Substitutions in a minibinder against an Asp23/Gls24 family protein

The target is an Asp23/Gls24 family envelope stress response protein.

Target sequence: MSSDAAPAPDAAEAIASATLAVAGVSALHAGVVGEVATYLPGRRVNGVRLRDDSCEVHIVLEWGSPVVATADDVRTAIEPLVDVPVHVTVEDVAGPGDTL

Starting binder sequence: SNKVIVKRKDMDKLFGVAIKIAANTDSEEIKREAAELYAALQKEFKAYKNPDNPDEVIIPFKSNLDEIARKQKELEKRVKELKAAQ

A model of the two together, with the target as the first chain:
């Protein structure tokens, strides 16, 4: 299937950068056992998994950020970079409140 | 297509915030508001639980989750303000 729509490895880096630029995203998340990643020569892009029929992005949300709105902003930022549906998974929320 | 997936542990963190708010104040009003938000979180979790993966919640745009989280942040601020005034 050399002609399938799977994005090139450079797309994974662009997707990761666009995701990290969204207000409310603390980090990308590679899943519980590192299963969410795109592997490149000599490195890996955590939190981005490119499939034939979807683009998965897994994130760590900043404490206090709106979950639904932030995830929608991520999806919107990634949509022009891919030609498949974007699935956003919030894996974790960073930095619990220190006053409680 | 329009999927936002939230893991159960993130829901558990939001439940924990409500509990901590109630535990960190003598204000009966704030305790009641925290209990209401806890119940609202349970409702969101139950309403949108993924039947194919019990560790996930699939959140539609119309979800109240963001409003609940915002109200929790406001209550945390009120608790801090009360403690600072003591």
């Amino acid at each position: 299937m050399s002609s399938d729509a799977a994005p090139a490895p450079d797309a994974a880096e662009a997707i990761a950068s666009a995701t990290l630029a969204v207000a409310g995203v603390s980090a990308l998340h590679a899943g519980v056992v590192g299963e969410v990643a795109t592997y490149l020569p000599g490195r890996r892009v955590n939190g981005v998994r490119l499939r034939d029929d979807s683009c998965e992005v897994h994130i760590v949300l900043e404490w206090g950020s709106p979950v639904v709105a932030t995830a929608d902003d991520v999806r919107t930022a990634i949509e022009p970079l891919v030609d498949v549906p974007v699935h956003v998974t919030v894996e974790d929320v960073a930095g619990p409140g220190d006053t409680l | 297509s329009n999927k936002v997936i939230v893991k159960r542990k993130d829901m558990d963190k939001l439940f924990g915030v409500a509990i901590k708010i109630a535990a960190n104040t003598d204000s009966e009003e704030i305790k009641r508001e925290a209990a209401e938000l806890y119940a609202a979180l349970q409702k969101e979790f139950k309403a949108y639980k993924n039947p194919d993966n019990p560790d996930e919640v699939i959140i539609p745009f119309k979800s109240n989750l963001d409003e609940i989280a915002r109200k929790q942040k406001e209550l945390e601020k009120r608790v801090k303000e009360l403690k600072a005034a003591q």

All structures and binding outcomes here are computed predictions, and none is measured.

In which direction do the binder substitutions Ile5Gln, Lys7Thr, Phe61Asn and Asp66Leu shift affinity for the target? Downward; predicted affinity drops. They fall in the binder's first strand (5 and 7), a loop (61) and the third helix (66). Neither design is placed reliably on the target, so contacts cannot explain the drop. The starting design remains the incumbent, the best so far and the parent of the next trial.

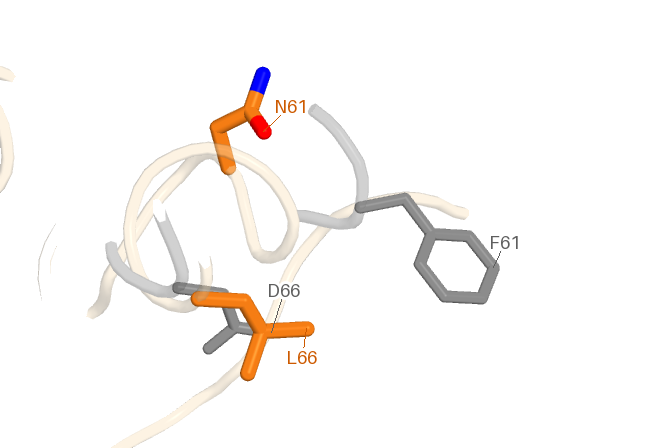
Asp66Leu and Phe61Asn are shown with the old binder laid onto the new pose, old side chains gray and new ones orange, while target residues, blue when drawn, are too distant to appear. In every panel, a dashed line is a polar contact in that particular model; the text goes by what most predictions agree on, which may be fewer bonds.

Does the variant with Asn24Met and Ile59Gln lose affinity? Yes, a loss is predicted, and both are dropped. The binder's first helix trades an amide for a nonpolar side chain, and its second strand does the reverse. With the binding geometry still uncertain, neither can be singled out.

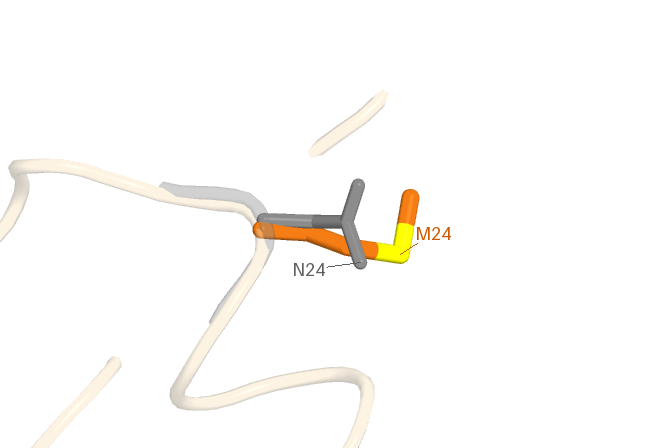
Asn24Met is shown with the old binder laid onto the new pose and no target residue nearby.

Does Phe61Tyr help, hurt or make no difference? It is neutral in the prediction, and the incumbent stays. This binder loop position keeps its aromatic ring and adds a hydroxyl, but neither version gives a dependable picture of the complex.

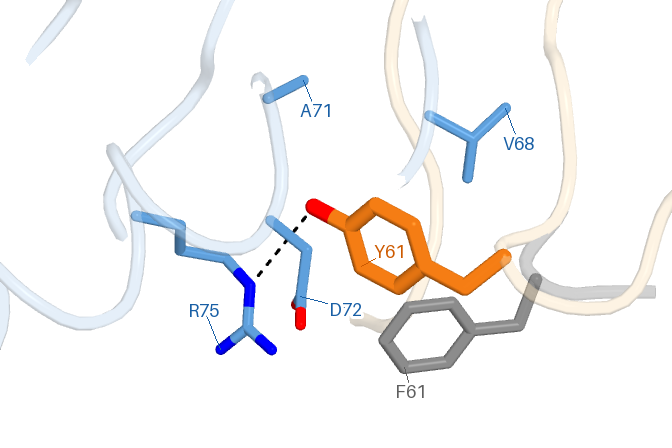
Phe61Tyr is shown with target Val68, Ala71, Asp72 and Arg75.

Which way do Asp10His and Pro60Ile move affinity? Downward; affinity is expected to fall, so neither is kept. The binder loses a negative charge from its first helix and a proline from its second strand. There are no trustworthy contacts to show which matters.

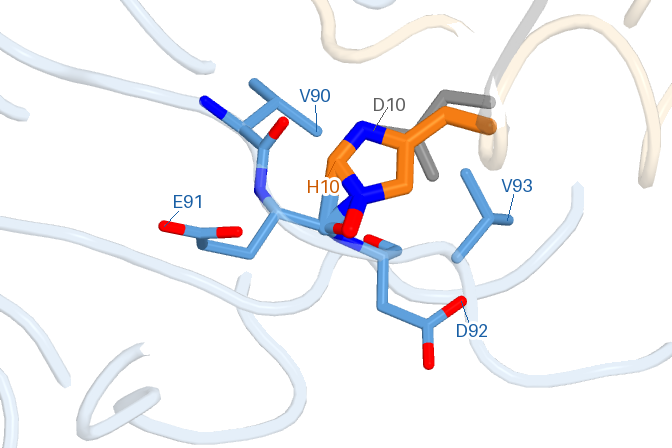
Asp10His is shown with target Val90, Glu91, Asp92 and Val93.

Does the Lys7Thr variant lose affinity? Yes, predicted affinity is lost, and the binder keeps Lys7. This trial isolates a single substitution, which suggests that lysine's reach or positive charge is useful on the first strand, although the uncertain placement establishes no partner for it.

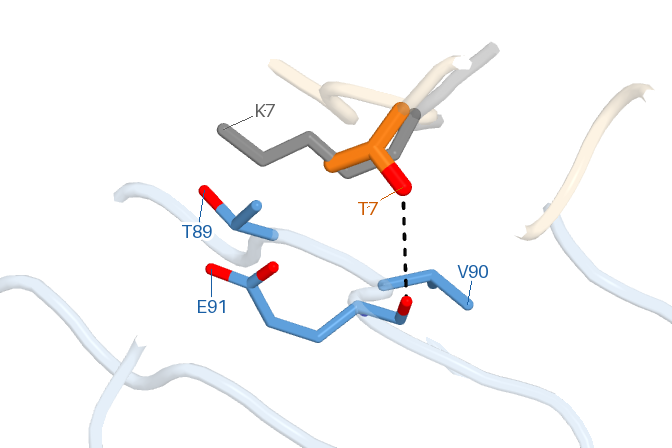
Lys7Thr is shown with target Thr89, Val90 and Glu91.

Are Lys3Val and Asp66Met helpful, harmful or neutral? Together they hurt predicted binding and are discarded. Each replaces a charge with a nonpolar group, on the binder's first strand and third helix respectively. The complex remains too poorly defined to supply a reason.

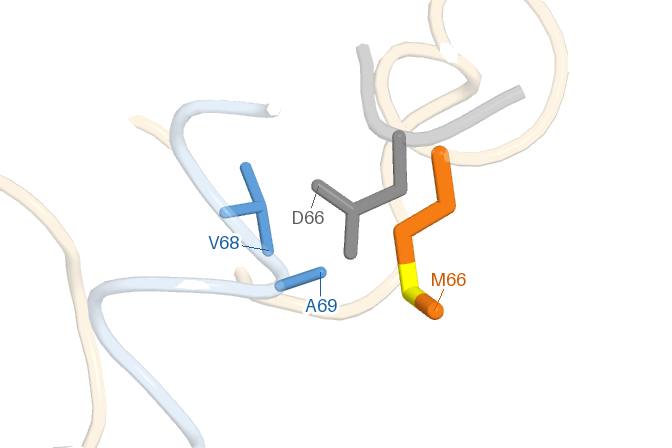
Asp66Met is shown near target Val68 and Ala69, with the old binder laid onto the new pose.

In which direction does Asn24Trp shift affinity? Neither; computed affinity is about unchanged. The variant can be placed on the target, with the tryptophan on its first helix resting against target Leu100. That nonpolar contact brings no clear advantage, and the incumbent stands.

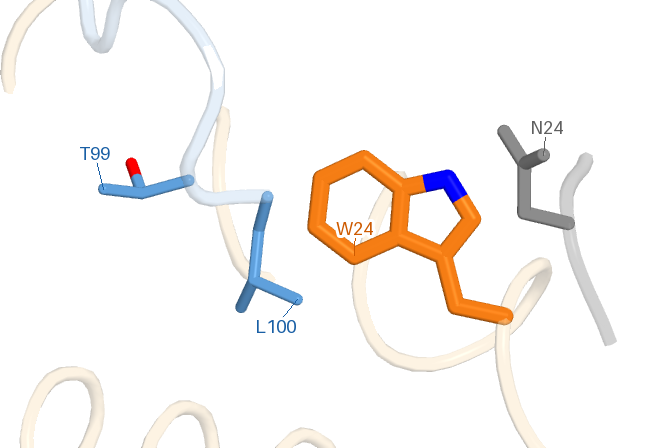
Asn24Trp is shown with target Thr99 and Leu100.

Does the variant with Lys7Asp, Asp10Asn, Pro60Tyr and Asp66Ile lose affinity? Yes, it is predicted to bind more weakly and is set aside. No reliable contacts are available. Losing binder Lys7 may contribute, given the result for Lys7Thr, but three other substitutions accompany it.

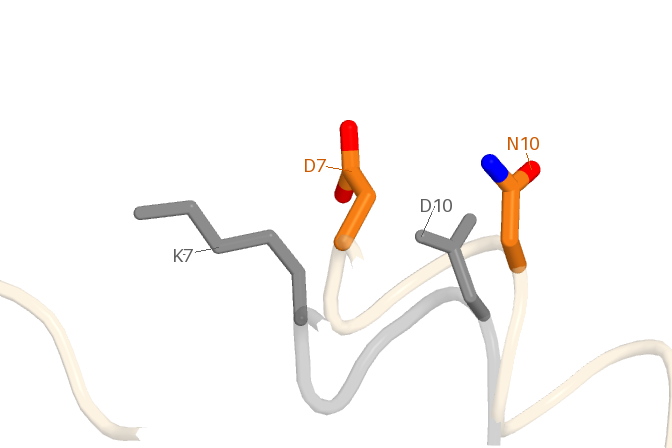
Asp10Asn and Lys7Asp are shown with the old binder laid onto the new pose and no target residue in range.

Does Lys3Tyr help, hurt or leave binding as it is? It helps, by a large predicted margin, and the variant becomes the incumbent. The binder now takes a defined position, with its first strand hydrogen-bonded along a target strand. Tyr3 itself only grazes target His87, too little to explain the gain. Tyrosine generally suits strands, so it may help by favoring this pairing.

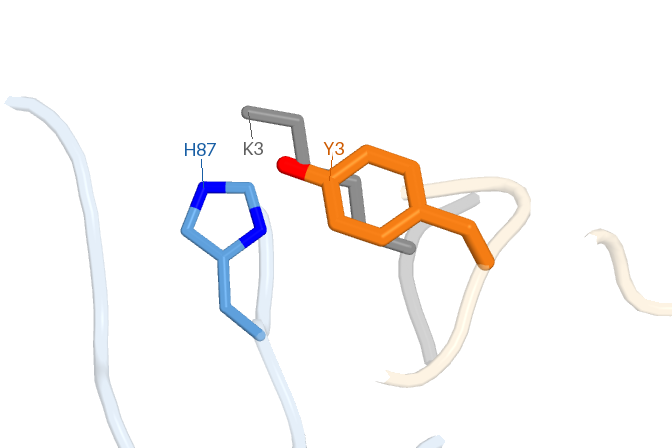
Lys3Tyr is shown with target His87.

Which way do Asp10Val and Ala69Val move affinity? Upward; predicted affinity rises sharply, and both are carried forward. Binder Asp10 hydrogen-bonds to the backbone of target Val93 but sits close to the like charge of target Asp92. Valine gives up that bond, removes the repulsion and lies against target Val90, Asp92 and Val93. Its compact nonpolar shape may matter too, since the earlier combinations with histidine or asparagine here fare worse.

On the binder's third helix, Val69 reaches target Gly64, where alanine has no lasting contact. Elsewhere, binder Lys7, Lys73 and Lys80 gain contacts, while binder Ser1 and Phe61 lose theirs with target Arg75. The credit belongs to the pair.

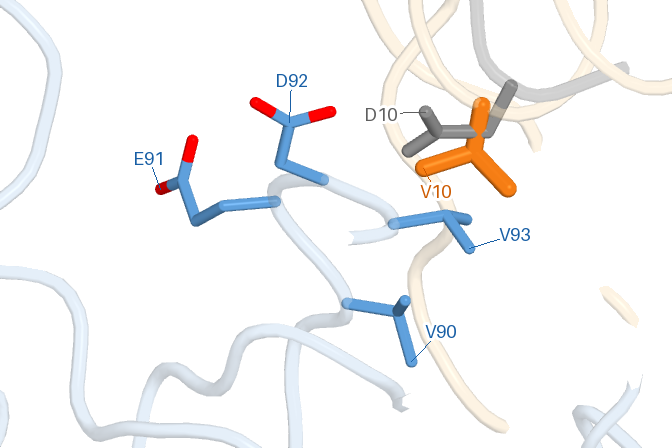
Asp10Val is shown with target Val90, Glu91, Asp92 and Val93.

Does the variant with Ile5Trp, Ile59Tyr, Asp66Ser and Glu76Asp lose affinity? Yes, the predicted loss is large, and the incumbent stays. Binder Trp5 keeps the strand pairing and adds contact with target His87, while Tyr59 meets target Val68 more fully than isoleucine does. Binder Ser66 retains aspartate's hydrogen bonds to the target backbone but no longer packs against Val68.

The shorter Asp76 leaves target Leu100 and only brushes target Asp98, and binder Asn24 and Val79 also lose Leu100. Reduced packing around that leucine is a plausible cost, though no substitution is isolated.

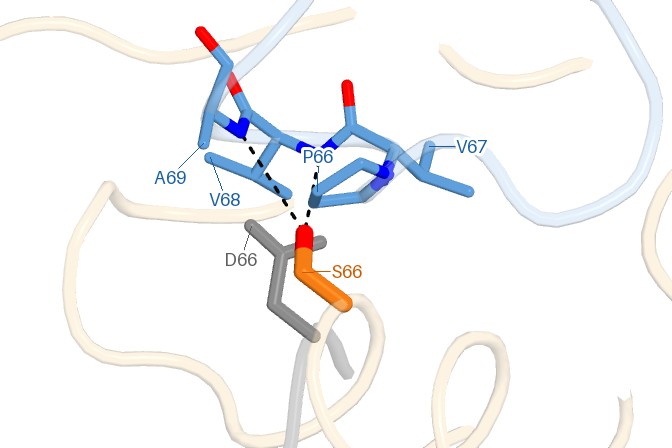
Asp66Ser is shown with target Pro66, Val67, Val68 and Ala69.

Is Glu76Lys helpful, harmful or neutral? It is predicted to be neutral and is not kept. Like glutamate, lysine lies against target Leu100, and it adds a hydrogen bond to the backbone of target Gly97. Binder Ser1 regains target Arg75, while binder Lys80 loses target Thr99. Tolerance of a charge reversal suggests that reach matters more than charge at position 76.

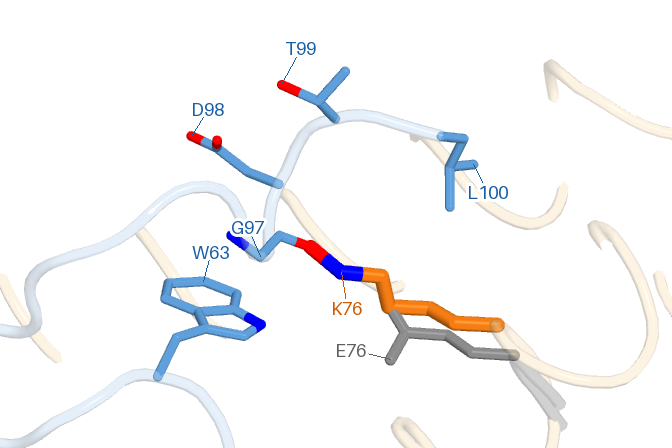
Glu76Lys is shown with target Trp63, Gly97, Asp98, Thr99 and Leu100.

In which direction do Ile5Tyr and Asn24Asp shift affinity? Neither; modelled affinity holds about level, and the incumbent is unchanged. Binder Tyr5 preserves the contact with target Thr89 and the hydrogen bonds to target Val88 and Val90, which use only backbone atoms. Binder Asp24 and Val79 lack the incumbent's contacts with target Leu100, while binder Ile59 gains packing against target Val68. Some loss around Leu100 thus appears tolerable, and may not by itself explain the earlier large drop.

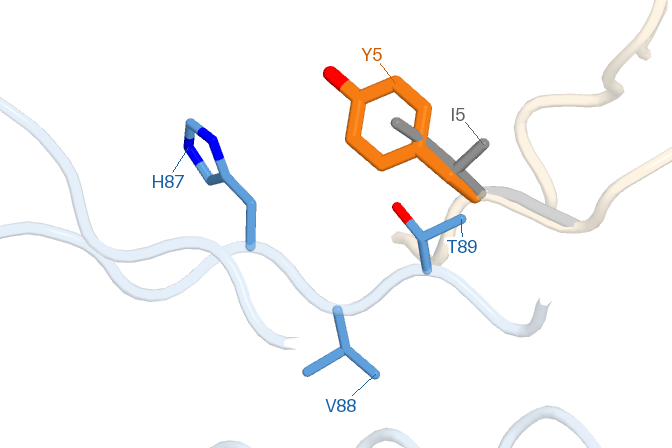
Ile5Tyr is shown with target His87, Val88 and Thr89.

Does the variant with Val4Leu, Lys13His, Glu76Tyr and Lys80Asn lose affinity? No, predicted affinity is preserved, though none of the four is adopted. Binder Leu4 keeps target Val68 and Ala71 but exchanges Val88 for Val67. Binder His13 stays on target Trp63 and gives up lysine's salt bridge to target Asp92. Binder Tyr76 adds Trp63 packing and a hydrogen bond to the backbone of target Asp98, while Asn80 only skims target Thr99 and Leu100, where lysine packs. Gains and losses may cancel.

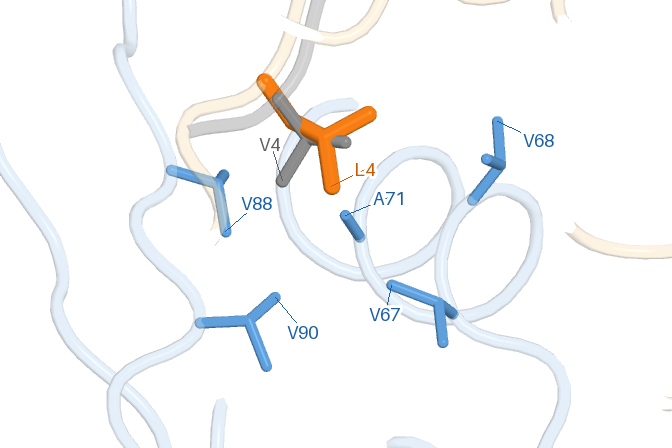
Val4Leu is shown with target Val67, Val68, Ala71, Val88 and Val90.

Do Lys13Phe, Lys46Glu, Phe61Glu and Lys73Phe help, hurt or make no difference? They help predicted binding, and all four enter the incumbent. Binder Phe13 lies against target Trp63 and Val93, giving up lysine's salt bridge to Asp92 and hydrogen bond to Val93. Binder Phe73 loses a hydrogen bond to target Gly64 but still touches it and now reaches Trp63. Two aromatic rings beside that tryptophan plausibly bury more nonpolar surface.

Binder position 46 has no persistent target contact in either form. Binder Glu61 loses phenylalanine's packing against target Val68 and Asp72 and puts a like charge near the latter, so the set may improve despite it. The individual contributions are unresolved.

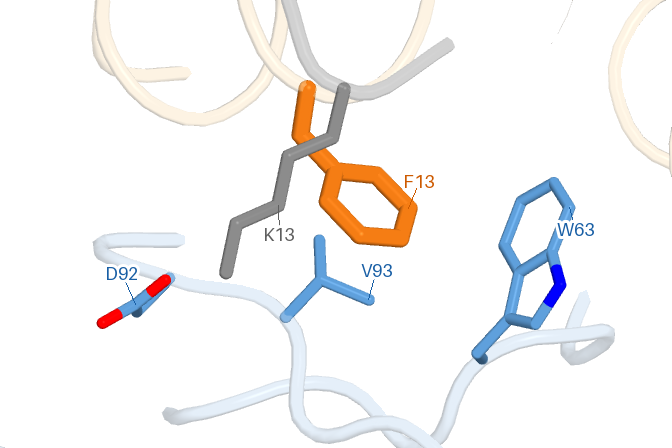
Lys13Phe is shown with target Trp63, Asp92 and Val93.

Which way does Lys80Tyr move affinity? Neither way; affinity is expected to stay much the same, and lysine is retained. Binder Lys80 forms a salt bridge with target Asp98 and touches target Leu100, whereas tyrosine holds no consistent contact. Those interactions therefore seem to contribute little.

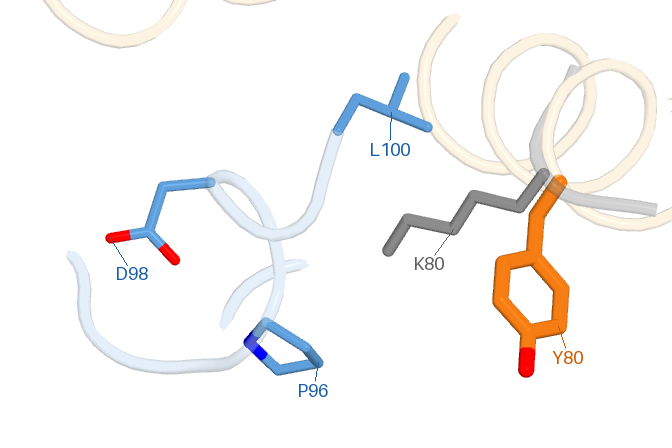
Lys80Tyr is shown with target Pro96, Asp98 and Leu100.

Does the variant with Ile5Asp and Asp66Met lose affinity? Yes, predicted affinity falls steeply, and both are rejected. The binder can no longer be placed with confidence. In the incumbent, Ile5 pairs with target Val88 and Val90, and Asp66 hydrogen-bonds to the backbone of target Val67, Val68 and Ala69 at the start of a helix. Aspartate is a poor strand former, and methionine cannot cap a helix in that way, so either substitution could undo an anchor.

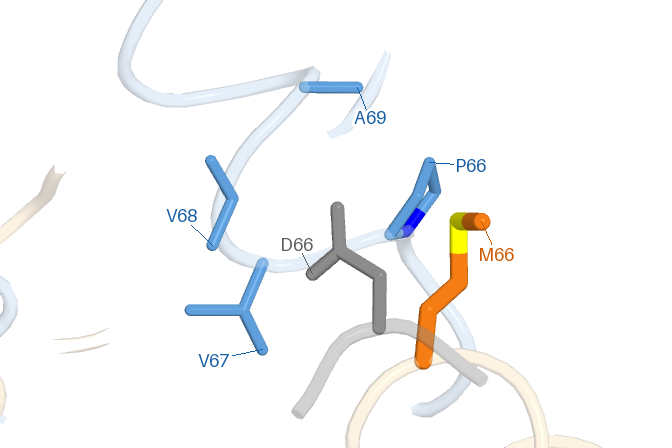
Asp66Met is shown with target Pro66, Val67, Val68 and Ala69.

Are Tyr3Asp, Val10His, Lys20Met and Phe73Leu helpful, harmful or neutral? They hurt computed binding, and the incumbent holds. Binder Asp3 keeps a backbone hydrogen bond to target Arg75 but loses the bond that tyrosine now makes to target His87. Binder His10 keeps target Val90 and Val93 while trading Glu91 and Asp92 for Val67. Binder Met20 still meets target Leu100, and Leu73 still meets target Trp63 and Gly64. Positions 3 and 10 are the likelier causes, though neither is tested alone here.

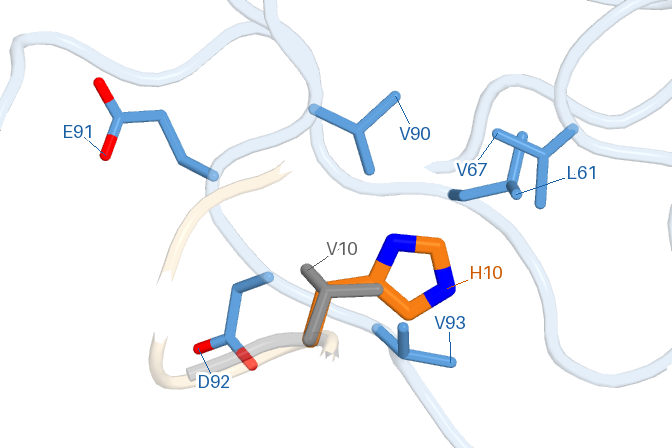
Val10His is shown with target Leu61, Val67, Val90, Glu91, Asp92 and Val93.

Does the variant with Lys9Pro and Asn24Ser lose affinity? No, affinity is predicted to be preserved, and the incumbent stays. Binder Pro9 loses lysine's salt bridge to target Asp92, Ser24 makes only glancing contact with target Leu100, and binder Lys7 loses its salt bridge to target Glu91. These charge pairs appear dispensable, perhaps because water competes for them.

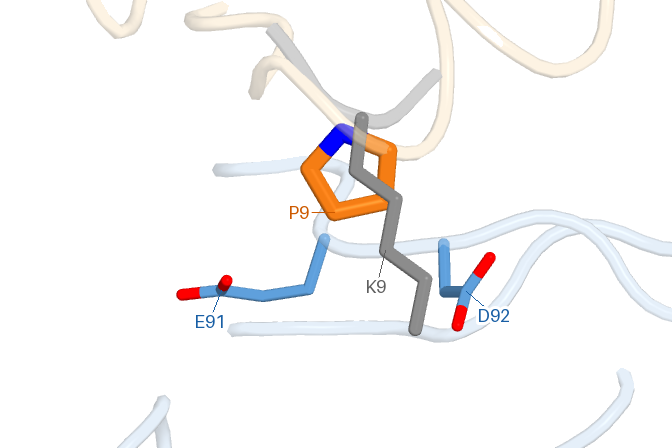
Lys9Pro is shown with target Glu91 and Asp92.

The best design overall carries Lys3Tyr, Asp10Val, Lys13Phe, Lys46Glu, Phe61Glu, Ala69Val and Lys73Phe, and is predicted to bind far better than the start.

Its sequence: SNYVIVKRKVMDFLFGVAIKIAANTDSEEIKREAAELYAALQKEFEAYKNPDNPDEVIIPEKSNLDEIVRKQFELEKRVKELKAAQ

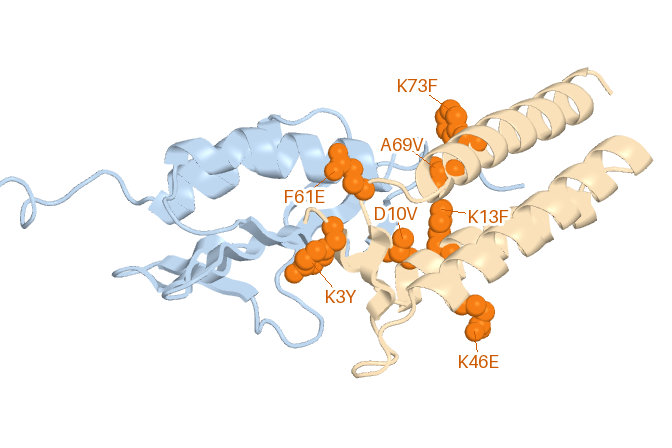
The whole final complex is shown with the target pale blue, the binder pale orange and the side chains that differ from the start as orange spheres.

The predictions favor a binder whose first strand pairs with target Val88 and Val90 through the backbone of binder positions 5 and 7. On that strand they favor tyrosine at 3 and lysine at 7, with valine or leucine at 4 against target Val68 and Ala71, and a strand former such as isoleucine or tyrosine at 5. They also favor keeping binder Asp66 to cap the target helix beginning at Val67. Every variant replacing it fares worse, although each carries other substitutions.

Elsewhere the preference, inferred from combined substitutions, is for nonpolar packing: binder valine at 10 against target Val90 and Val93, and binder valine at 69 with phenylalanines at 13 and 73 around target Trp63. A long side chain of either charge suits binder position 76 beside target Leu100, while binder positions 9, 24 and 80 look permissive. The predictions argue against aspartate in the binder's first strand, aspartate or histidine at its position 10, and giving up the helix cap.